# Mutating a minibinder against a Streptomyces gas vesicle protein

The target is a GvpL/GvpF family gas vesicle protein from Streptomyces.

Target sequence: MTEVITYAYAVARDTDGVLEAELSGLPGVADAPVHLVHTRHCDDEVAAASPVPAQDFQEAALRTHLEDLDWLESVARAHHRVIEALAARTTVLPLRLATVVAA

Starting minibinder: SIKKELLEELAELLKEAVEGGEDAPPELIEEILSFAEEMYDYLSPNMQRLFSMAKTYRYPPNISSVLMEVWYNQVMRDIAAEDQ

Folding the sequences together gives this model.
């Protein structure tokens, strides 16, 4: 059983309820699917996030991986891709590269 | 050496961007990229790659601020290597 944590890309507004379909098939960091999670702040506020392996994305592992330029570029590319997909449809507040949330 | 002096100037600019984080002014980011382009032949292969990434992901600042931190750390390592 692989323990996962959450990689968070951005906060966005989903007033039309269509963002999940627009993100369908979009690969995220580590080729993970991208999902929307409703925040507890308000009903139309969502966070775009992916499940990622804790072993590779917990804070200590991130400090090492950010010095690996192949890894860094792959994460930056995927994060940027998700932000661009969201920004084409709605107002987006991008989150800092390599923002993770424990379970 | 000329290389070390250029790296130290690049490090000072990067340090300023790191201190600003996502609030670093866009003109500072452009200044860093312009300076790195002028000294491109002095950049190690890793720094040339970081320069390329920073050009691609300069906006929005959520990505570029992290790239500037990584780049700064690499420049400081290269400066230390010049002392040997």
């Amino acid at each position: 059983m692989t323990e996962v944590i959450t990689y968070a890309y951005a906060v966005a507004r989903d007033t039309d309820g269509v963002l999940e379909a627009e993100l369908s098939g979009l690969p995220g960091v580590a080729d993970a699917p991208v999902h929307l999670v409703h925040t507890r702040h308000c009903d139309d506020e969502v966070a775009a996030a992916s499940p990622v392996p804790a072993q590779d994305f917990q804070e200590a592992a991130l400090r090492t991986h950010l010095e690996d330029l192949d890894w860094l570029e792959s994460v930056a590319r995927a994060h940027h891709r998700v932000i661009e997909a969201l920004a084409a449809r709605t107002t987006v507040l991008p989150l800092r590269l390599a923002t993770v949330v424990a379970a | 050496s000329i290389k070390k002096e250029l790296l130290e100037e690049l490090a000072e600019l990067l340090k300023e961007a790191v201190e600003g984080g996502e609030d670093a002014p866009p003109e500072l980011i452009e200044e860093i990229l312009s300076f790195a382009e002028e000294m491109y032949d002095y950049l190690s292969p890793n720094m040339q790659r970081l320069f390329s990434m920073a050009k691609t992901y300069r906006y929005p600042p959520n990505i570029s601020s992290v790239l500037m931190e990584v780049w700064y750390n690499q420049v400081m390592r290269d400066i230390a290597a010049e002392d040997q």

Every structure here was modelled, and every effect on binding was predicted from those models rather than measured.

## N62L

The first variant, N62L in the binder's fourth helix, ranked worse than the starting design, which remained the baseline. The asparagine had rested against target P94 and L95 and hydrogen-bonded to the L95 backbone. Leucine touched L95 and R96 and kept the main-chain bond to target L97, but its side chain cannot form hydrogen bonds, which probably explains the cost.

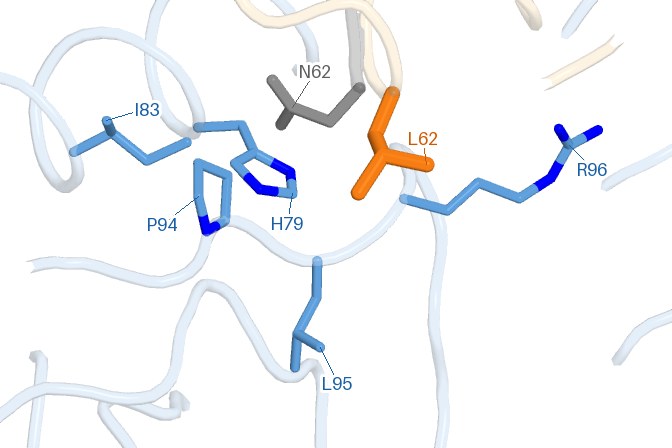
N62L near target H79, I83, P94, L95 and R96, with the old side chain in gray, the new one in orange and target residues in blue. Each close-up shows one of several predicted models, with close polar atoms joined by dashes; the text goes by what most predictions agree on, which may be fewer bonds.

## L50F and L67F

Combining L50F in helix 3 with L67F in helix 4 was predicted to diminish binding sharply. Binder L50 had touched target L69, and binder L67 target L72. Both phenylalanines reached further, F50 adding target L72 and F67 adding A76 and L97. The rings may have crowded this hydrophobic patch, though neither was tested alone.

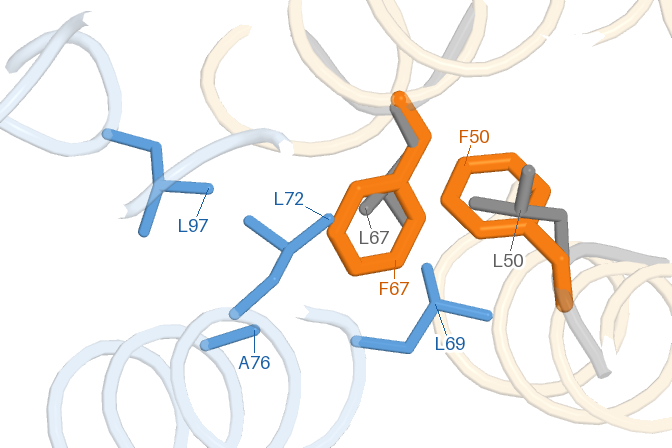
L50F and L67F with target L69, L72, A76 and L97.

## V70F

With V70F in helix 4, computed binding went down steeply. Valine had sat against target L72, and phenylalanine reached L66 as well. Meanwhile, binder N62 lost its main-chain bond to target L97, suggesting that the larger side chain disturbed the fit elsewhere.

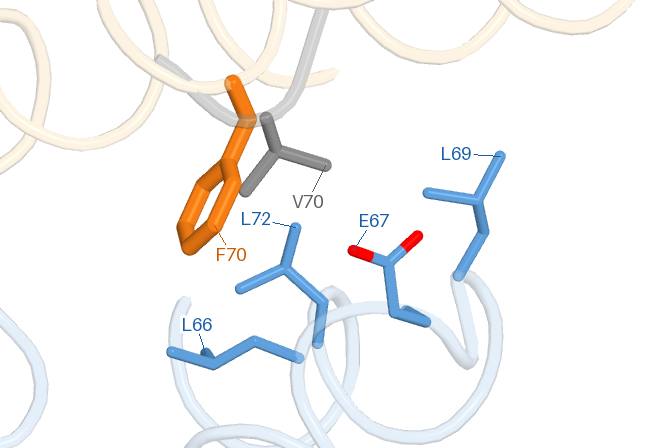
V70F with target L66, E67, L69 and L72.

## E37R

E37R, in helix 2, ranked better and became the new baseline. Neither side chain made lasting contact with the target. Elsewhere, binder Y57 traded its contacts with target A76 and H80 for a hydrogen bond to E73, while binder Y59 settled against A76 and H80. Reversing the charge might suit this acidic target, but the contacts offer no direct explanation.

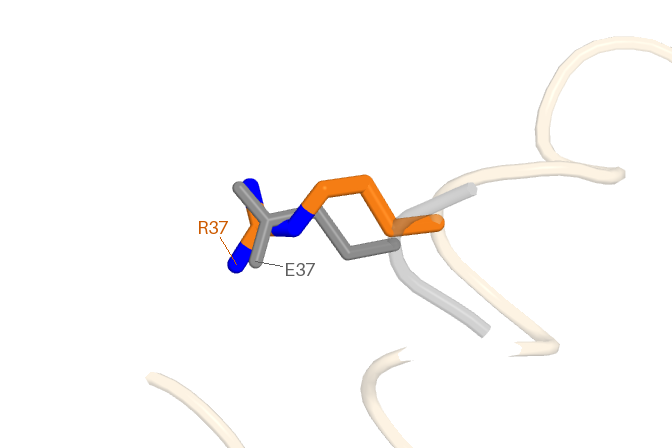
E37R, with no target residue close enough to draw.

## L50F and Y57I

The variant carrying L50F and Y57I, both in helix 3, was expected to be a much weaker binder. F50 again touched target L69 and L72. Isoleucine lay against target A76, R77 and H80 but could not replace the tyrosine's hydrogen bond to E73, and binder Y59 lost its hold on A76 and H80. Either mutation could have been responsible.

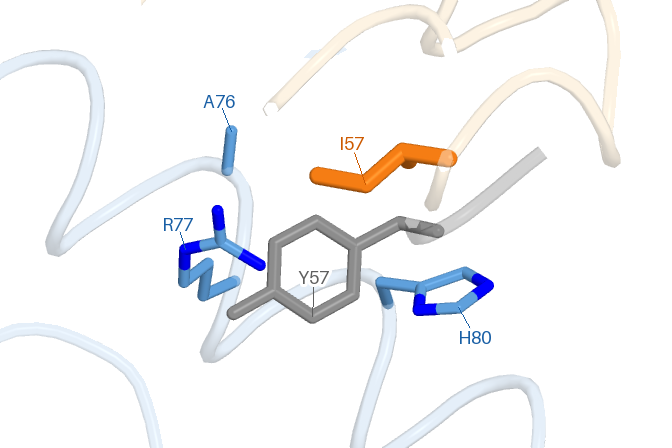
Y57I with target A76, R77 and H80, the old binder laid onto the new pose.

## R49K and L50R

Changing two helix 3 neighbors, R49K and L50R, sent computed binding far down. Binder R49 had formed salt bridges to target D70 and E73, and lysine kept only the second. R50 still touched target L69 and hydrogen-bonded to the backbone of L66 and E67, but the binder shifted position. Both the lost bridge and a charge placed on a hydrophobic patch are plausible causes.

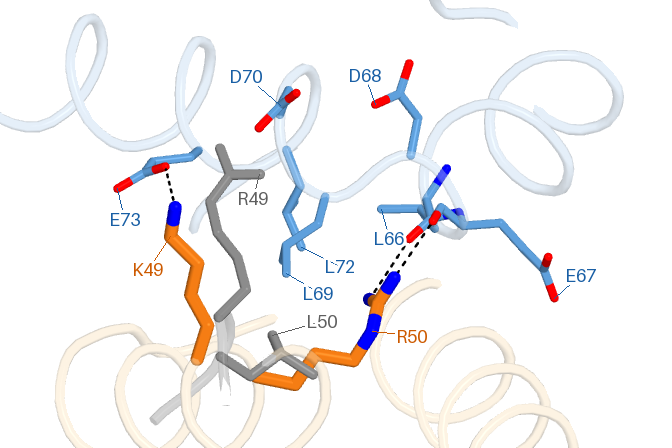
R49K and L50R with target L66, E67, D68, L69, D70, L72 and E73.

## N46D and Y59N

N46D in helix 3, together with Y59N in the loop before helix 4, left the ranking about the same, so the baseline stayed. Aspartate touched target L69 just as asparagine had. N59 gave up the tyrosine's contacts with target A76 and H80, but binder Y57 took them over, perhaps cushioning the loss.

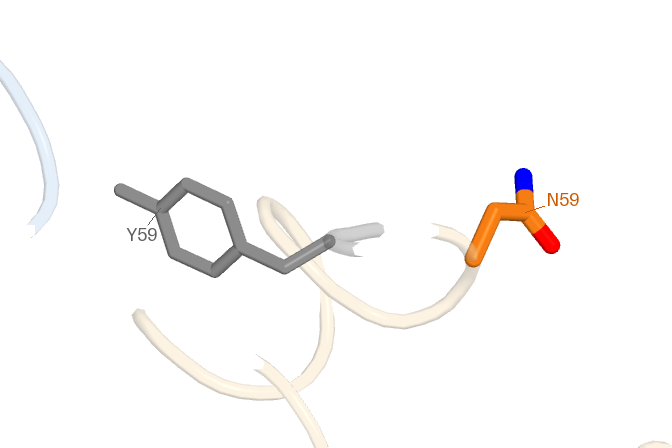
Y59N, with the old binder laid onto the new pose and no target residue near enough to draw.

## Y57D and Y59Q

Replacing two tyrosines through Y57D and Y59Q ranked far worse. The model could not place this variant reliably, so its contacts are unknown. The pair removed both rings that had covered target E73, A76, R77 and H80, and an aspartate might also have been repelled by E73.

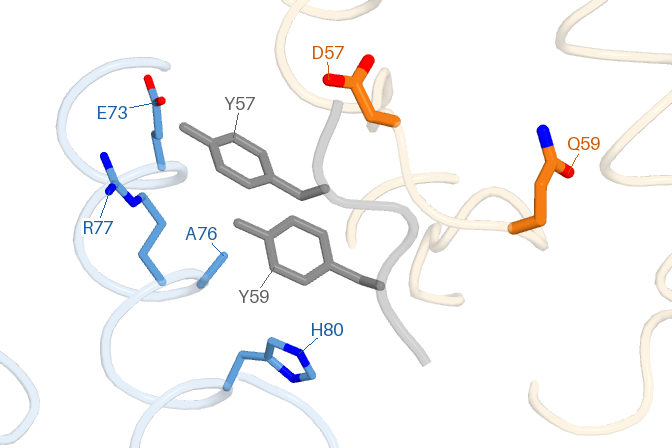
Y57D and Y59Q with target E73, A76, R77 and H80, the variant laid onto the earlier design's pose.

## Y57R and S65H

Y57R, paired with S65H in helix 4, was predicted to diminish binding. Arginine lost the tyrosine's hydrogen bond to target E73 and put a positive charge beside target R77. Binder position 65 only grazed target R96 before and after, so the change at 57 seems the likelier cause.

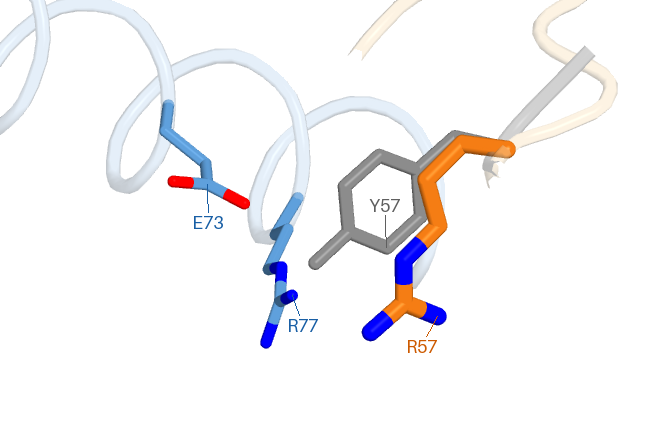
Y57R with target E73 and R77.

## V70A and R77K

The helix 4 mutations V70A and R77K produced a variant expected to be a weaker binder. Lysine preserved the arginine's salt bridge to target E67. Alanine, however, hardly reached target L66 and L72, both of which valine contacted in this baseline. Thinner hydrophobic packing is a reasonable explanation, though the lysine may have contributed.

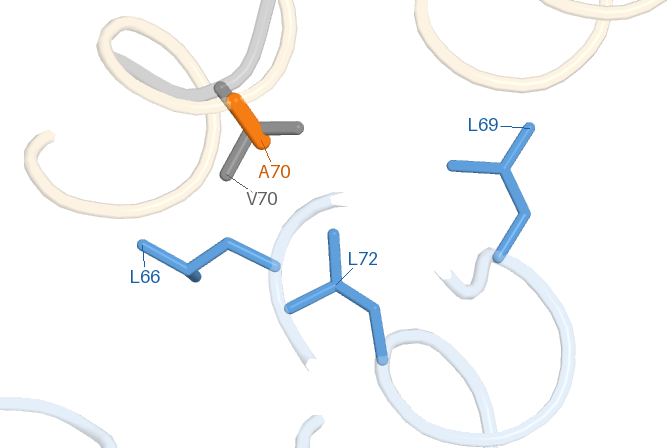
V70A with target L66, L69 and L72.

## L50I

On its own, L50I ranked worse. Both side chains leaned on target L69, so the contacts do not explain the drop. Isoleucine branches closer to the backbone and is less comfortable in a helix, so leucine's shape may matter here.

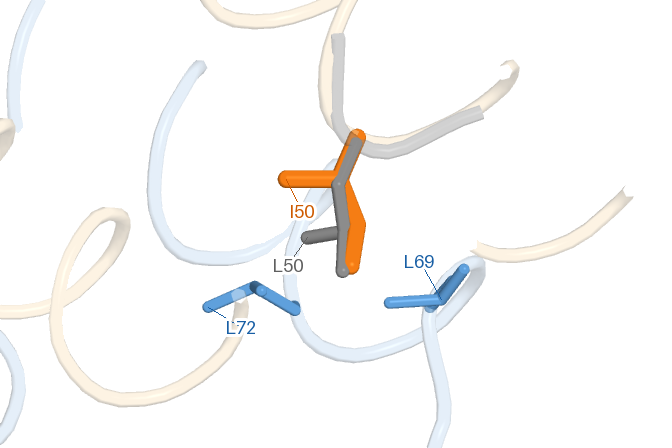
L50I with target L69 and L72.

## V70F alongside R37

Tried on the baseline containing E37R, V70F lowered computed binding by a wide margin. The ring added target E67 and L69 to the valine's contacts with L66 and L72, while binder Y57 lost its hydrogen bond to target E73. As before, extra contact did not help, which suggests the site has little room for a ring.

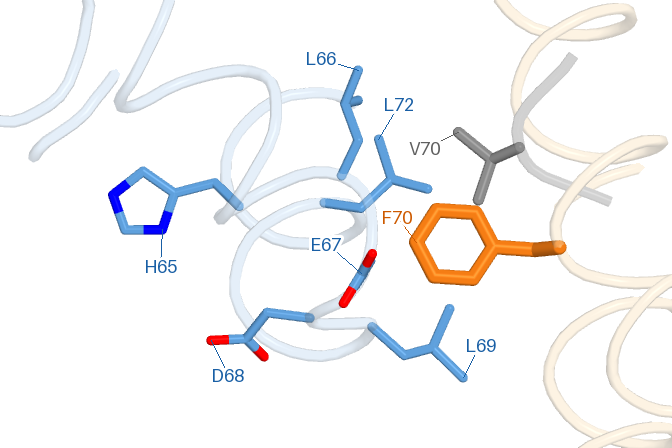
V70F with target H65, L66, E67, D68, L69 and L72.

## Y59N and V66I

Y59N combined with V66I in helix 4 was expected to be a far weaker binder. N59 lost target A76 and only brushed H80, while I66 touched target R96 and L97 as valine had. Since Y59N had been tolerated alongside N46D, suspicion falls on the bulkier isoleucine, although its contacts reveal no obvious problem.

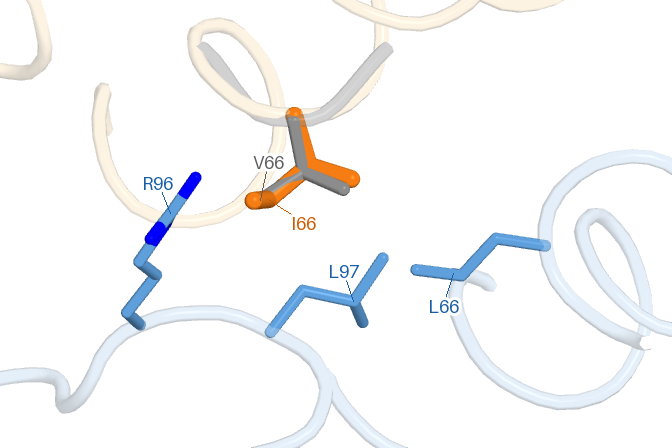
V66I with target L66, R96 and L97.

## N46V and E69Y

Together, N46V in helix 3 and E69Y in helix 4 were predicted to diminish binding greatly. Valine kept the contact with target L69. Binder E69 had formed a salt bridge with target R96, whereas tyrosine found no stable partner. That loss may have contributed, but it cannot be separated from the effects of adding the valine and the ring.

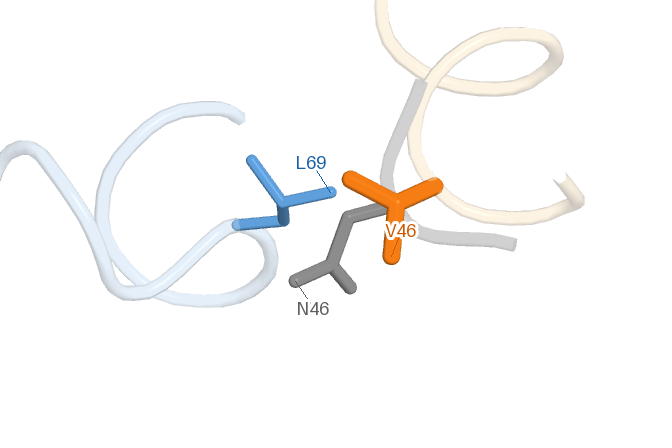
N46V with target L69.

## M53L and P60E

M53L in helix 3 and P60E in the following loop were predicted to boost binding, and both joined E37R in the baseline. Leucine kept the methionine's contact with target E73 but not with L72, and glutamate lay against target H80 as proline had. Binder Y57 returned to target A76 and H80, giving up its bond to E73. Glutamate may suit the polar histidine, but the contacts neither explain the gain clearly nor show which mutation supplied it.

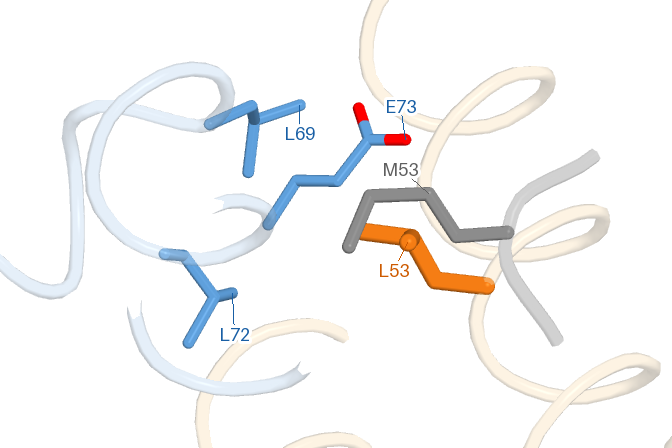
M53L with target L69, L72 and E73.

## E69N and N73R

With E69N and N73R in helix 4, computed binding was essentially unchanged, and neither mutation was kept. N69 lost the salt bridge to target R96, while R73 formed one with target E67, which the original asparagine had scarcely reached. One bridge may have compensated for the other, or neither may have mattered much.

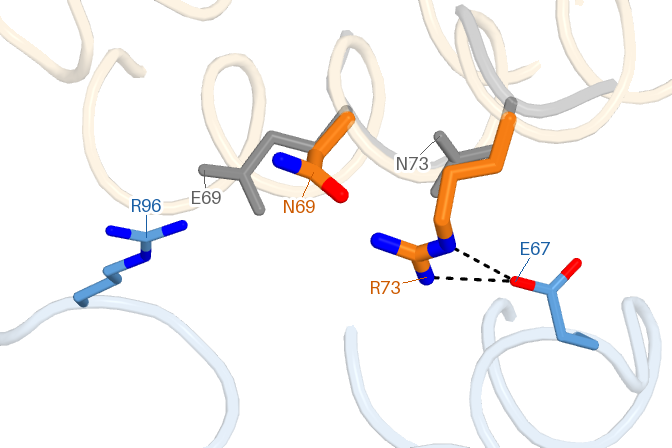
E69N and N73R with target E67 and R96.

## What the predictions favor

The best design carried E37R, M53L and P60E. It ranked better than the starting sequence, and its interface was modelled with confidence.

Final sequence: SIKKELLEELAELLKEAVEGGEDAPPELIEEILSFAREMYDYLSPNMQRLFSLAKTYRYEPNISSVLMEVWYNQVMRDIAAEDQ

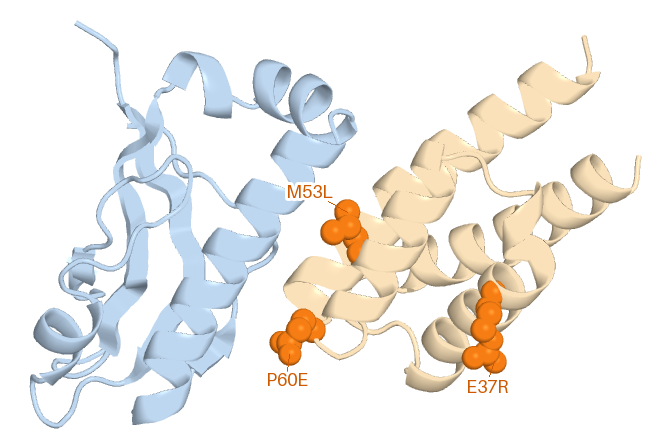
The final complex, with the target in pale blue, the binder in pale orange and side chains that differ from the start as orange spheres.

Binder helices 3 and 4 carry the interface. Against target L69 and L72, the predictions favor medium-sized aliphatic side chains: leucine at binder positions 50 and 67, and valine at 70. Phenylalanine at 70 and isoleucine at 50 each ranked worse on their own, and every pair that altered these positions did too.

Near the target's P94–L97 stretch, they favor asparagine at binder position 62, able to hydrogen-bond to the backbone, and probably valine at 66. Tyrosine looks best at binder position 57, facing target A76 and H80, although its replacements were all tested in pairs. Position 59 appears more forgiving.

Around this core, the favored design pairs opposite charges: binder R49 with target D70 and E73, binder R77 with target E67, and binder E69 with target R96, though that last bridge may be replaceable. It also keeps arginine at 37, away from the interface, and the combination of leucine at 53 and glutamate at 60. The things to avoid are extra bulk on the target's leucine patch, a side chain at binder position 62 that cannot hydrogen-bond, and probably positive charge beside target R77.